The target is the flagellar FliJ protein from *Hyphomicrobium*.

Target sequence: MRDRVKTLKRVLQVQKKLHALEELKYVRLKQKVQQCQDDQRDLTNSLSSEDALHGLFLDMTVRRVQALRLEEARLAPLIEAQQRVLSEHGARLSNSERLSAELGEELKRTDERLELERLLEAGFAQSGASSEQDR

Starting binder, a small two-helix protein and the first reference: SSRRRRREIKAQMEEVWEEVLELRIAIKRVERRLRSGDSDDSEEDRRELRELKRRLKEALKEIKRLWKELKAI

Co-folded model of the target and the binder:
Amino acid sequence: MRDRVKTLKRVLQVQKKLHALEELKYVRLKQKVQQCQDDQRDLTNSLSSEDALHGLFLDMTVRRVQALRLEEARLAPLIEAQQRVLSEHGARLSNSERLSAELGEELKRTDERLELERLLEAGFAQSGASSEQDR
Amino acid sequence: SSRRRRREIKAQMEEVWEEVLELRIAIKRVERRLRSGDSDDSEEDRRELRELKRRLKEALKEIKRLWKELKAI
């Protein structure tokens, strides 16, 4: 019992670290999408400038914005896939946390029962035996 | 030929403009990093920002120089 609880708690700590790594990967994907959107906005806003210099390079700027749109579209399914991975791992982690807590409470109750039994045995009146004197 | 010379100047302007676009994006990325507190080393990022802005200013000056040259033909 006690060895299984310790082993389960070690596995749980590893699962928590792995879950954190998957969550970080998801955050990084979301950051990449945000960067693509920010770059698109920055370049599109430059097209609204009345500066004659920007008008000369309209085709080049539009092509860069289009490339960013394609990259954003490429990232969308990756985010969806990572979201599913994170959800599955979160469910497994939640189940492992529940099991660990249940076994930990069972161990605590067992230890409390054994301690009470030990104290009752040390009380001479119940056993009819003495540790040192009677028999 | 003035036609060849114009084509050469336009090609040079396009090369410099690609650099301008890269620099503008890089500057905005560093500014966002500093603004959001995501910077690992904010003094290094500020140095990078100053250098990027210096390079942008130079690239814009080169574009304007090439533009004047093109109009003179």
């Amino acid at each position: 019992m006690r060895d299984r609880v310790k082993t389960l708690k070690r596995v749980l700590q590893v699962q928590k670290k792995l879950h954190a790594l998957e969550e970080l990967k998801y955050v990084r994907l979301k950051q990449k999408v945000q960067q693509c959107q920010d770059d698109q906005r920055d370049l599109t806003n430059s097209l609204s400038s009345e500066d004659a210099l920007h008008g000369l390079f309209l085709d080049m700027t539009v092509r860069r914005v289009q490339a960013l749109r394609l990259e954003e579209a490429r990232l969308a399914p990756l985010i969806e896939a990572q979201q599913r991975v994170l959800s599955e791992h979160g469910a497994r982690l939640s189940n492992s946390e529940r099991l660990s807590a249940e076994l930990g409470e069972e161990l605590k109750r067992t230890d409390e029962r054994l301690e009470l039994e030990r104290l009752l045995e040390a009380g001479f009146a119940q056993s009819g035996a003495s540790s040192e004197q009677d028999r | 030929s003035s036609r060849r010379r114009r084509r050469e100047i336009k090609a040079q302007m396009e090369e410099v403009w690609e650099e301008v676009l890269e620099l503008r994006i890089a500057i905005k990325r560093v500014e966002r990093r500093l603004r959001s507190g995501d910077s690992d080393d904010s003094e290094e990022d500020r140095r990078e920002l100053r250098e990027l802005k210096r390079r942008l200013k130079e690239a814009l000056k080169e574009i304007k120089r090439l533009w004047k040259e093109l109009k003179a033909i």

Every structure and outcome below is a prediction model's view of the interface, not a laboratory measurement.

### Design 1: E22D + R29E

Both replacements sit on the binder's helix 1. Together they are predicted to diminish binding, so the starting design remains the reference. There, the binder's E22 forms a salt bridge with the target's R64, while R29 pairs with the target's D39 and lies against Q35. The model finds no trustworthy placement for the variant. A likely problem is R29E, which would set a negative charge facing the negative D39, though the pair is not separated here.

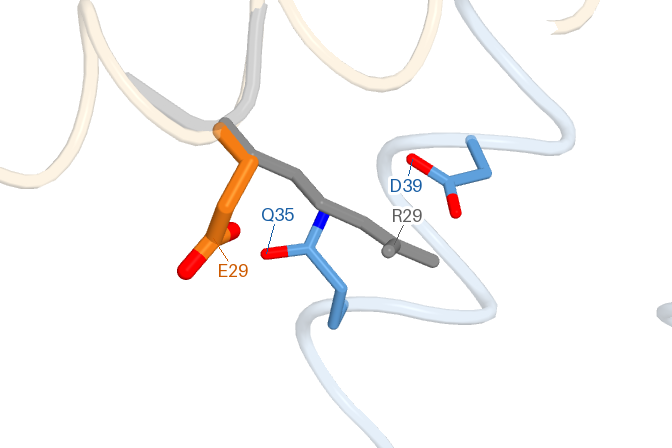
The R29E replacement laid onto the earlier design's pose, with the old side chain in gray, the new one in orange and the target's Q35 and D39 in blue. In every panel, a dashed line is a polar contact in that particular model; the discussion ignores those that don't recur across predictions.

### Design 2: L21V

This single replacement, in the middle of helix 1, is computed to be unfavorable, and the reference stays. The binder's L21 rests against the target's R64; with valine, the model no longer settles on a reliable pose. Valine is the shorter side chain, so it probably fills this spot less well.

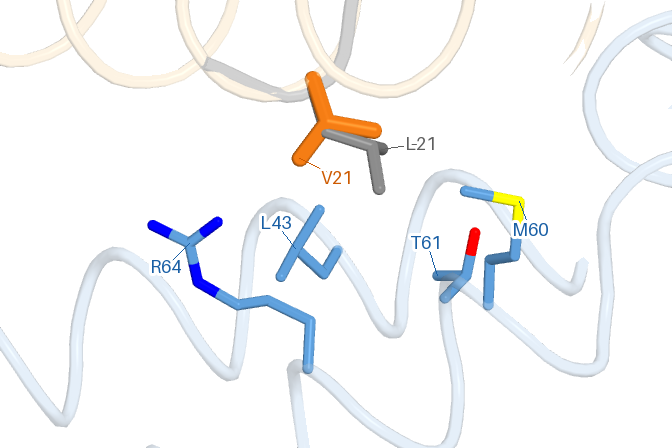
The L21V replacement beside the target's L43, M60, T61 and R64.

### Design 3: R32H

Further along helix 1, histidine takes the place of arginine. The swap is predicted to diminish binding and is not kept. In the reference, the binder's R32 forms salt bridges with the target's D38 and D42, despite having the like-charged R41 nearby. No dependable pose emerges for the variant. Histidine is shorter and mostly uncharged at neutral pH, which probably weakens the pull toward the two aspartates.

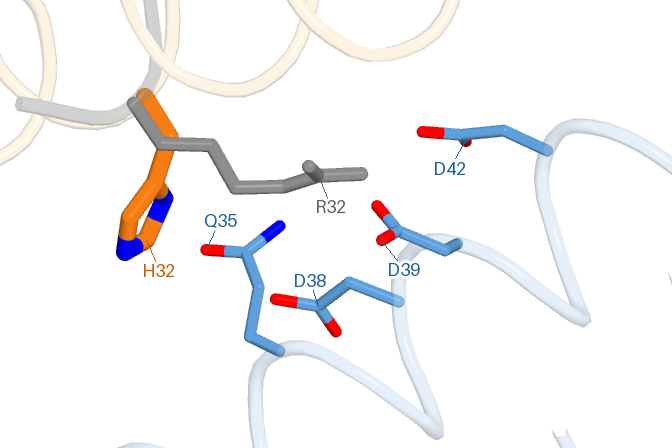
The R32H replacement near the target's Q35, D38, D39 and D42.

### Design 4: E14D + R29K + I63N

Two replacements fall on helix 1 and one, I63N, on helix 2. The trio is computed to be unfavorable, leaving the reference unchanged. Before the change, the binder's E14 lies along the target's M60, R29 pairs with D39, and I63 nestles against L53 and F57. The variant's placement is uncertain, so its new contacts are unknown. Polar asparagine is a doubtful partner for the nonpolar L53 and F57, but the blame cannot be assigned to one replacement.

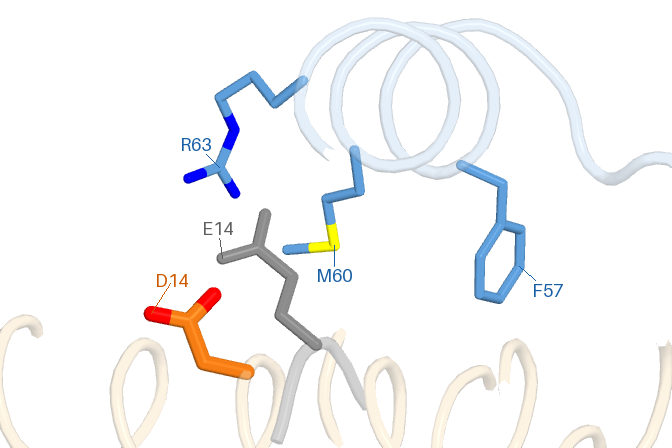
The E14D replacement near the target's F57, M60 and R63.

### Design 5: E22Y + R29S

Both helix 1 positions give up their charge, and binding is predicted to diminish; the reference holds. It has two salt bridges here, from the binder's E22 to the target's R64 and from R29 to D39. Neither tyrosine nor serine carries a charge to replace them, which probably matters, although the model offers no reliable pose to confirm it.

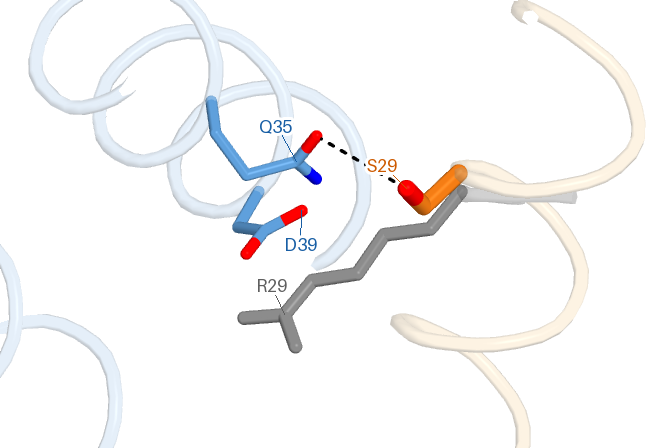
The R29S replacement beside the target's Q35 and D39.

### Design 6: W67I

On helix 2, a large aromatic side chain becomes a smaller, branched one. The replacement is predicted to boost binding, and this design becomes the reference. The binder's residue 67 touches the target's L56 both before and after, so the contacts do not explain the gain. They do show that a tryptophan is not needed to keep this nonpolar contact.

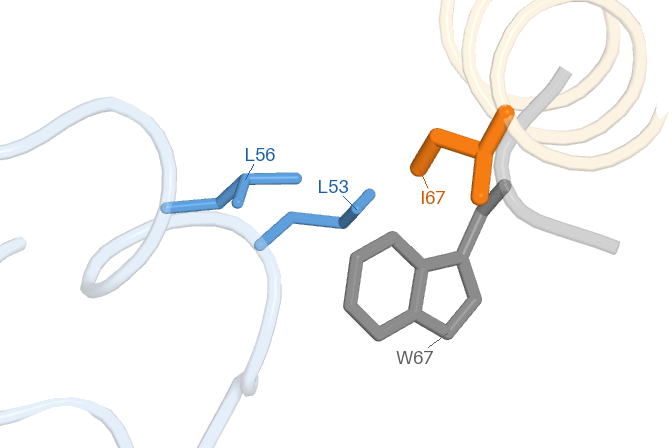
The W67I replacement near the target's L53 and L56.

### Design 7: R35A + L60K + K64R

R35A lies at the far end of helix 1; the other two are on helix 2. The combination is computed to be favorable and is carried forward as the new reference. The binder's residue 35 has no steady contact with the target either way. L60 and K64 only graze the target's L53, whereas K60 and R64 both form salt bridges with D51, and K60 also lies against L53. Elsewhere, the binder's R24 now touches S46. The positive charges near D51 plausibly help, but the three replacements were not tested apart.

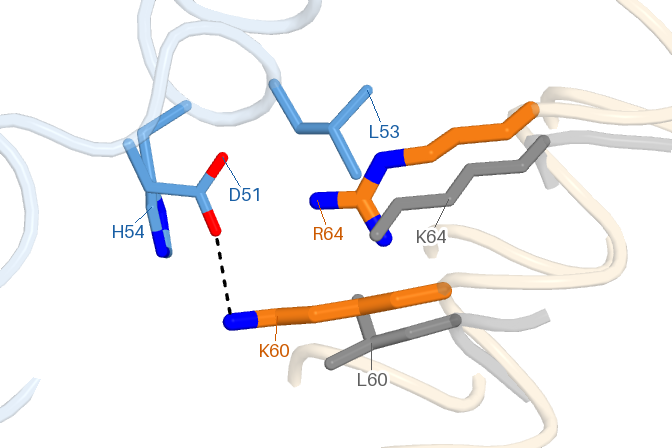
The L60K and K64R replacements near the target's D51, L53 and H54.

### Design 8: E18R

This helix 1 replacement reverses a charge. It is predicted to diminish binding, and the reference is kept. The binder's E18 lies against the target's M60 and forms a salt bridge with R64. R18 retains the M60 contact but loses the salt bridge, probably because two positive side chains repel each other.

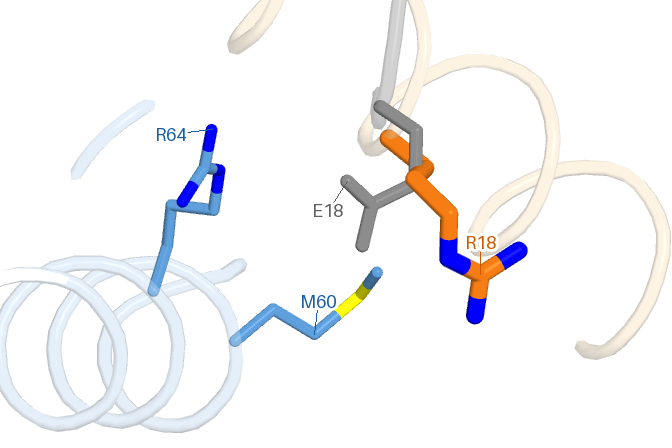
The E18R replacement beside the target's M60 and R64.

### Design 9: L21M + R64T

One replacement is on helix 1, the other on helix 2. The pair is computed to be about neutral, and the reference is retained. M21 keeps all of L21's contacts, with the target's L43, T61 and R64. Methionine is nonpolar and similar in size to leucine, which may be why. The binder's R64 had a salt bridge with the target's D51, and T64 has no steady contact, yet the overall prediction hardly moves.

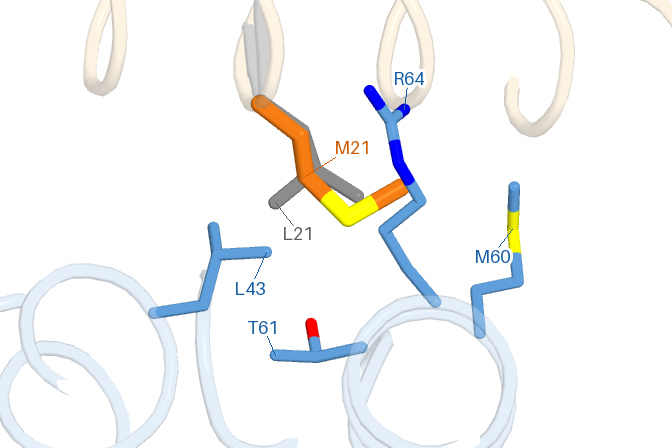
The L21M replacement near the target's L43, M60, T61 and R64.

### Design 10: E14D + W17F + R64M

With two replacements on helix 1 and one on helix 2, this design is computed to be strongly unfavorable. The reference stands. In it, the binder's W17 covers the target's L53, H54, F57 and M60 and hydrogen-bonds to T61; E14 touches M60, and the binder's R64 pairs with D51. The variant has no dependable pose. Phenylalanine is smaller than tryptophan and probably covers less of this patch, but the three effects cannot be told apart.

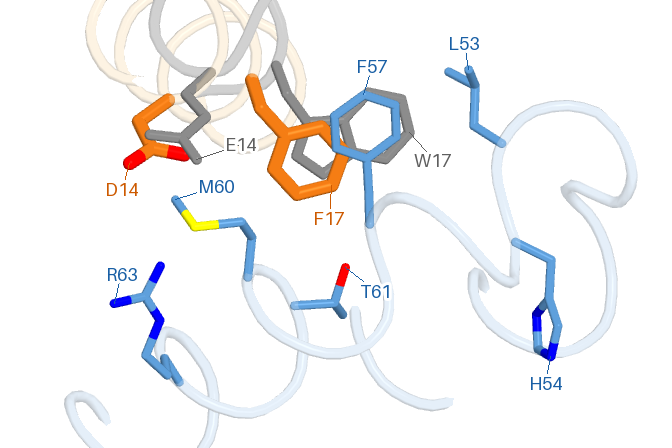
The W17F and E14D replacements near the target's L53, H54, F57, M60, T61 and R63.

### Design 11: E22W + R24Q + R32H

All three replacements are on helix 1, and together they are predicted to diminish binding greatly. The reference does not change. W22 loses the salt bridge to the target's R64, and H32 loses the ones to D38 and D42, each ending without a steady contact. Q24 trades R24's packing against S46 and H54 for a hydrogen bond to H54. The loss of charge pairing at positions 22 and 32 is the likeliest reason.

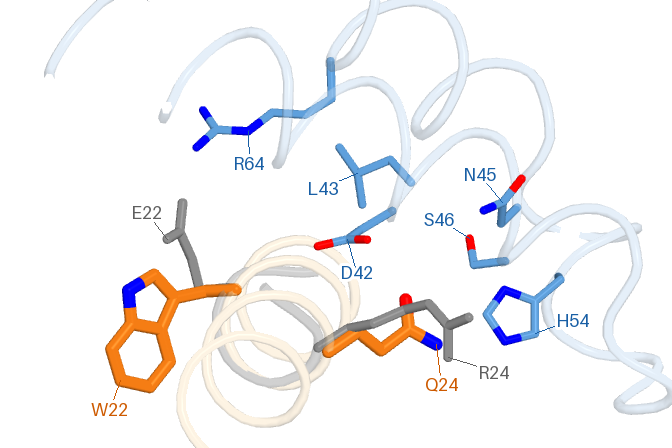
The R24Q and E22W replacements near the target's D42, L43, N45, S46, H54 and R64.

### Design 12: E22D + I25L

These helix 1 replacements are both conservative. They are predicted to boost binding, and the design becomes the reference. D22 keeps the salt bridge with the target's R64, as expected from its unchanged charge. L25 holds on to D39 and L43 and adds a contact with D42. Meanwhile, the binder's R64 loses its salt bridge with the target's D51. The two replacements were made together, so neither can claim the gain alone.

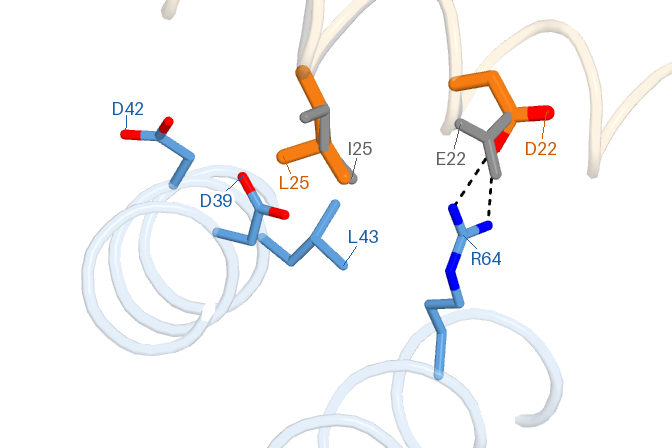
The I25L and E22D replacements near the target's D39, D42, L43 and R64.

### Design 13: I63L

On helix 2, one nonpolar side chain replaces another of equal size. The result is computed to be about neutral, and the reference is kept. Both I63 and L63 lie against the target's L53 and F57, which fits their close chemical similarity.

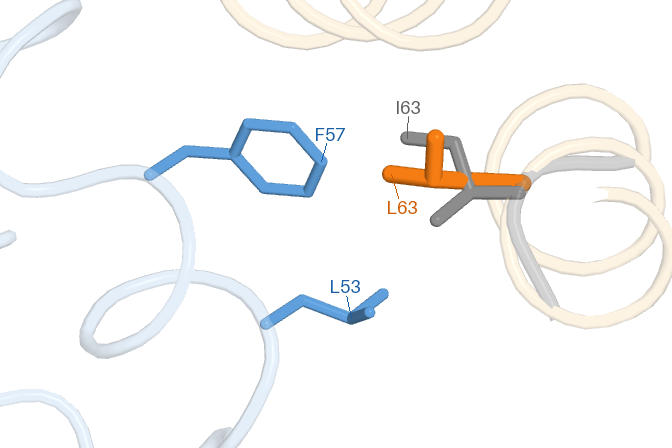
The I63L replacement beside the target's L53 and F57.

### Design 14: R64Q

This helix 2 replacement removes a positive charge from the binder. Little change is predicted, and the reference remains. At this stage the binder's R64 only skims the target's L53, and Q64 has no steady contact. There was probably little here to lose.

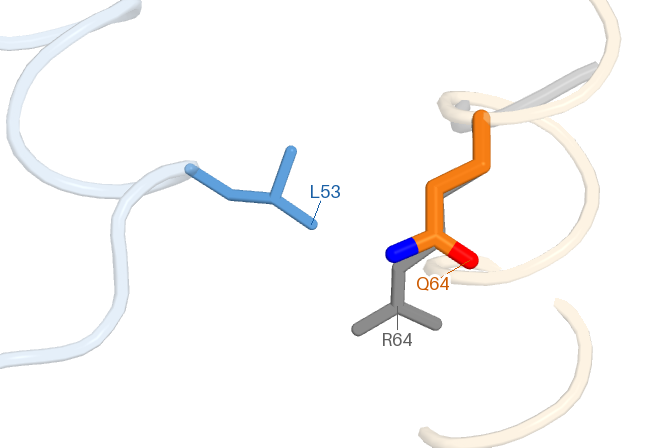
The R64Q replacement on the binder near the target's L53.

### Design 15: R24I

On helix 1, a long charged side chain gives way to a compact nonpolar one. The replacement is computed to be favorable, and the design is the new reference. R24 lies against the target's H54, while I24 makes only light contact with L43, S46 and H54. Other contacts appear around it: the binder's L21 reaches L43, K60 hydrogen-bonds to H54, and R64 again pairs with D51. A nonpolar side chain may suit the neighborhood of L43 better, but the direct contacts are too slight to settle it.

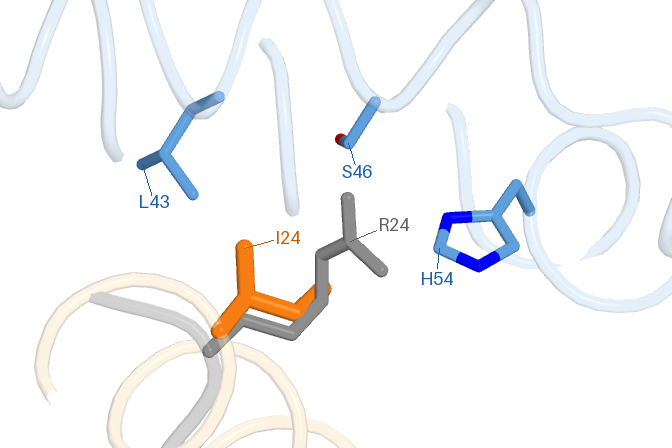
The R24I replacement near the target's L43, S46 and H54.

### Design 16: M13K + K28L + I63L

Two helix 1 replacements join one on helix 2, and binding is predicted to diminish greatly. The reference is unchanged. All three positions keep their listed partners: the target's F57 for residue 13, D42 for residue 28, and L53 and F57 for residue 63. The losses lie elsewhere, as the binder's L21 leaves L43 and R32 gives up its contact and salt bridge with D38. Since I63L alone was neutral, suspicion falls on M13K, K28L or the combination.

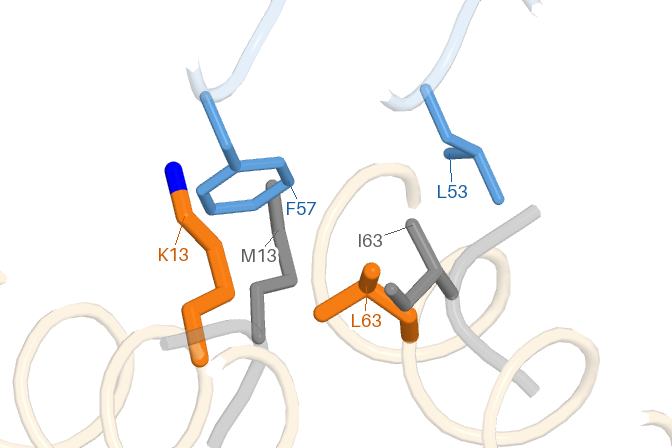
The I63L and M13K replacements near the target's L53 and F57.

### Design 17: M13I + W17Y + I63R

This set, again split across both helices, is computed to be unfavorable and is not carried forward. I13 still touches the target's F57. Y17 keeps F57, M60 and the hydrogen bond to T61, but loses L53 and H54, probably because its ring is smaller. R63 gains a salt bridge with E50 yet no longer touches L53. The binder's K60 also loses its links to L53 and H54, and its R64 the salt bridge with D51. No single replacement can be blamed.

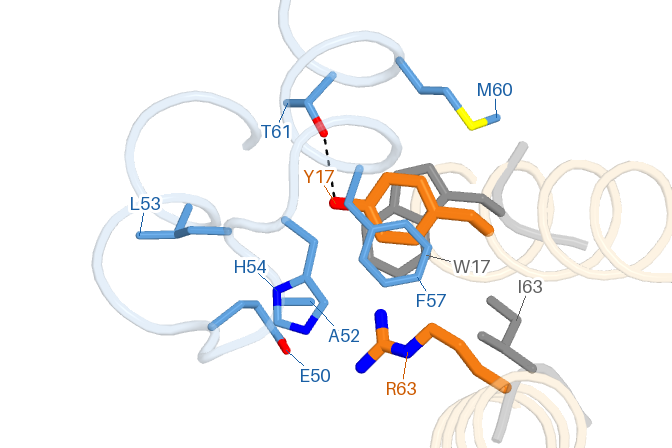
The W17Y and I63R replacements near the target's E50, A52, L53, H54, F57, M60 and T61.

### Design 18: E18Q

Here a helix 1 side chain loses its charge but stays polar and nearly the same size. The replacement is predicted to leave binding about the same, so the reference stays. Q18 still lies against the target's M60. The salt bridge with R64 is replaced by hydrogen bonds to that residue, one from the side chain and one from the binder's backbone, which may compensate.

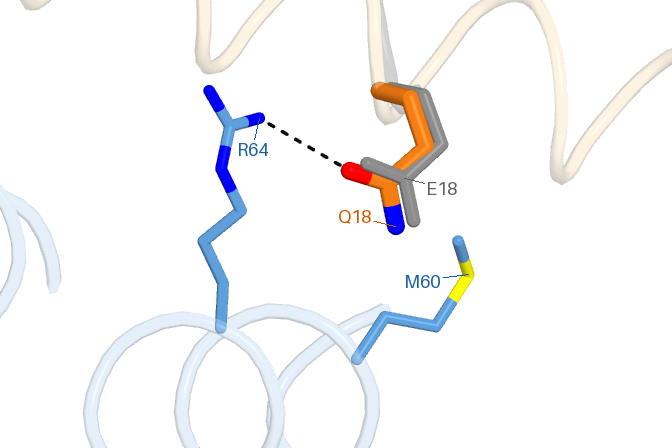
The E18Q replacement beside the target's M60 and R64.

### Design 19: M13L + E14T + I63F

Two replacements near the start of helix 1 accompany one on helix 2. Together they are computed to be strongly unfavorable, and the reference is kept. L13 loses steady contact with the target's F57, T14 still touches M60, and F63 keeps F57 but not L53. The binder's W17 leaves H54, though its side chain gains a hydrogen bond to the backbone of F57. K60 swaps its salt bridge from D51 to E50 and leaves L53. The larger phenylalanine may disturb the fit, but the replacements were not isolated.

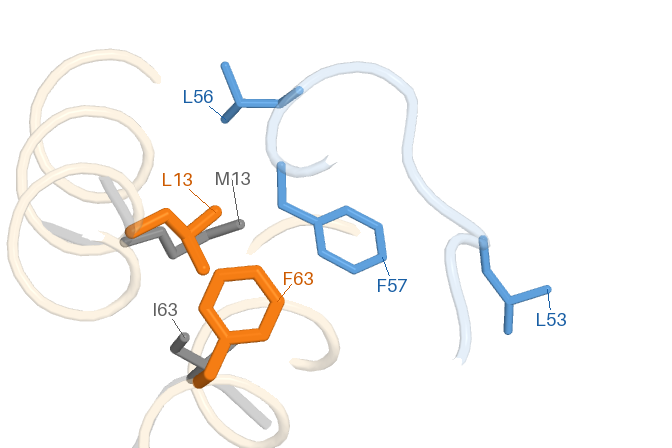
The I63F and M13L replacements near the target's L53, L56 and F57.

### The best design

The overall best is Design 15, which carries W67I, R35A, L60K, K64R, E22D, I25L and R24I. It is predicted to be far better than the starting design.

Final binder: SSRRRRREIKAQMEEVWEEVLDLILAIKRVERRLASGDSDDSEEDRRELRELKRRLKEAKKEIRRLIKELKAI

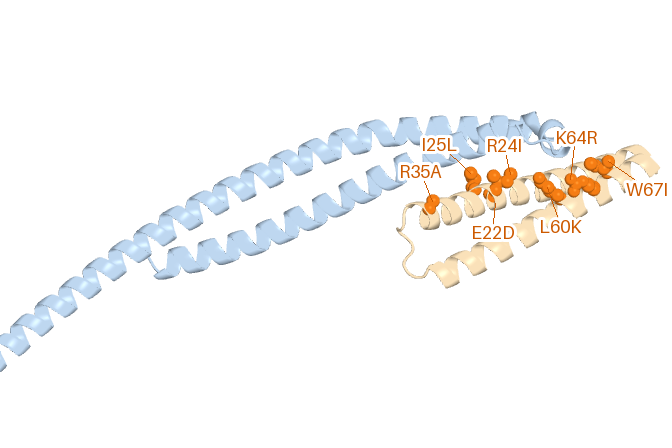
The whole final complex, with the target in pale blue, the binder in pale orange and the side chains that differ from the start as orange spheres.

### What this target wants from a binder

The predictions favor a nonpolar strip flanked by matched charges. At the center, the binder's W17 covers the target's L53, H54, F57 and M60; both smaller aromatics fared worse, though always alongside other replacements. Position 63 wants a nonpolar side chain against L53 and F57: isoleucine and leucine serve equally, while asparagine, arginine and phenylalanine appeared only in losing sets. Position 21 favors leucine over valine, and methionine seems tolerated. At position 67, isoleucine is preferred to tryptophan, and at position 24, isoleucine to arginine. Leucine at 25 arrived in a favorable pair. M13 and E14 are best left alone, since every set that changed them lost, but their own share is unknown.

Charge should complement the target. Near its R64, position 18 accepts glutamate or glutamine but not arginine, and position 22 appears to want an acid. Toward D38, D39 and D42, the binder's R32 is worth keeping, and probably R29 too, since even lysine there came in a losing set. Lysine at 60 plausibly helps by pairing with D51, whereas position 64 is forgiving: glutamine is about as good as arginine.

The main things to avoid are like charges facing each other, polar side chains against L53 and F57, and shrinking the tryptophan at 17.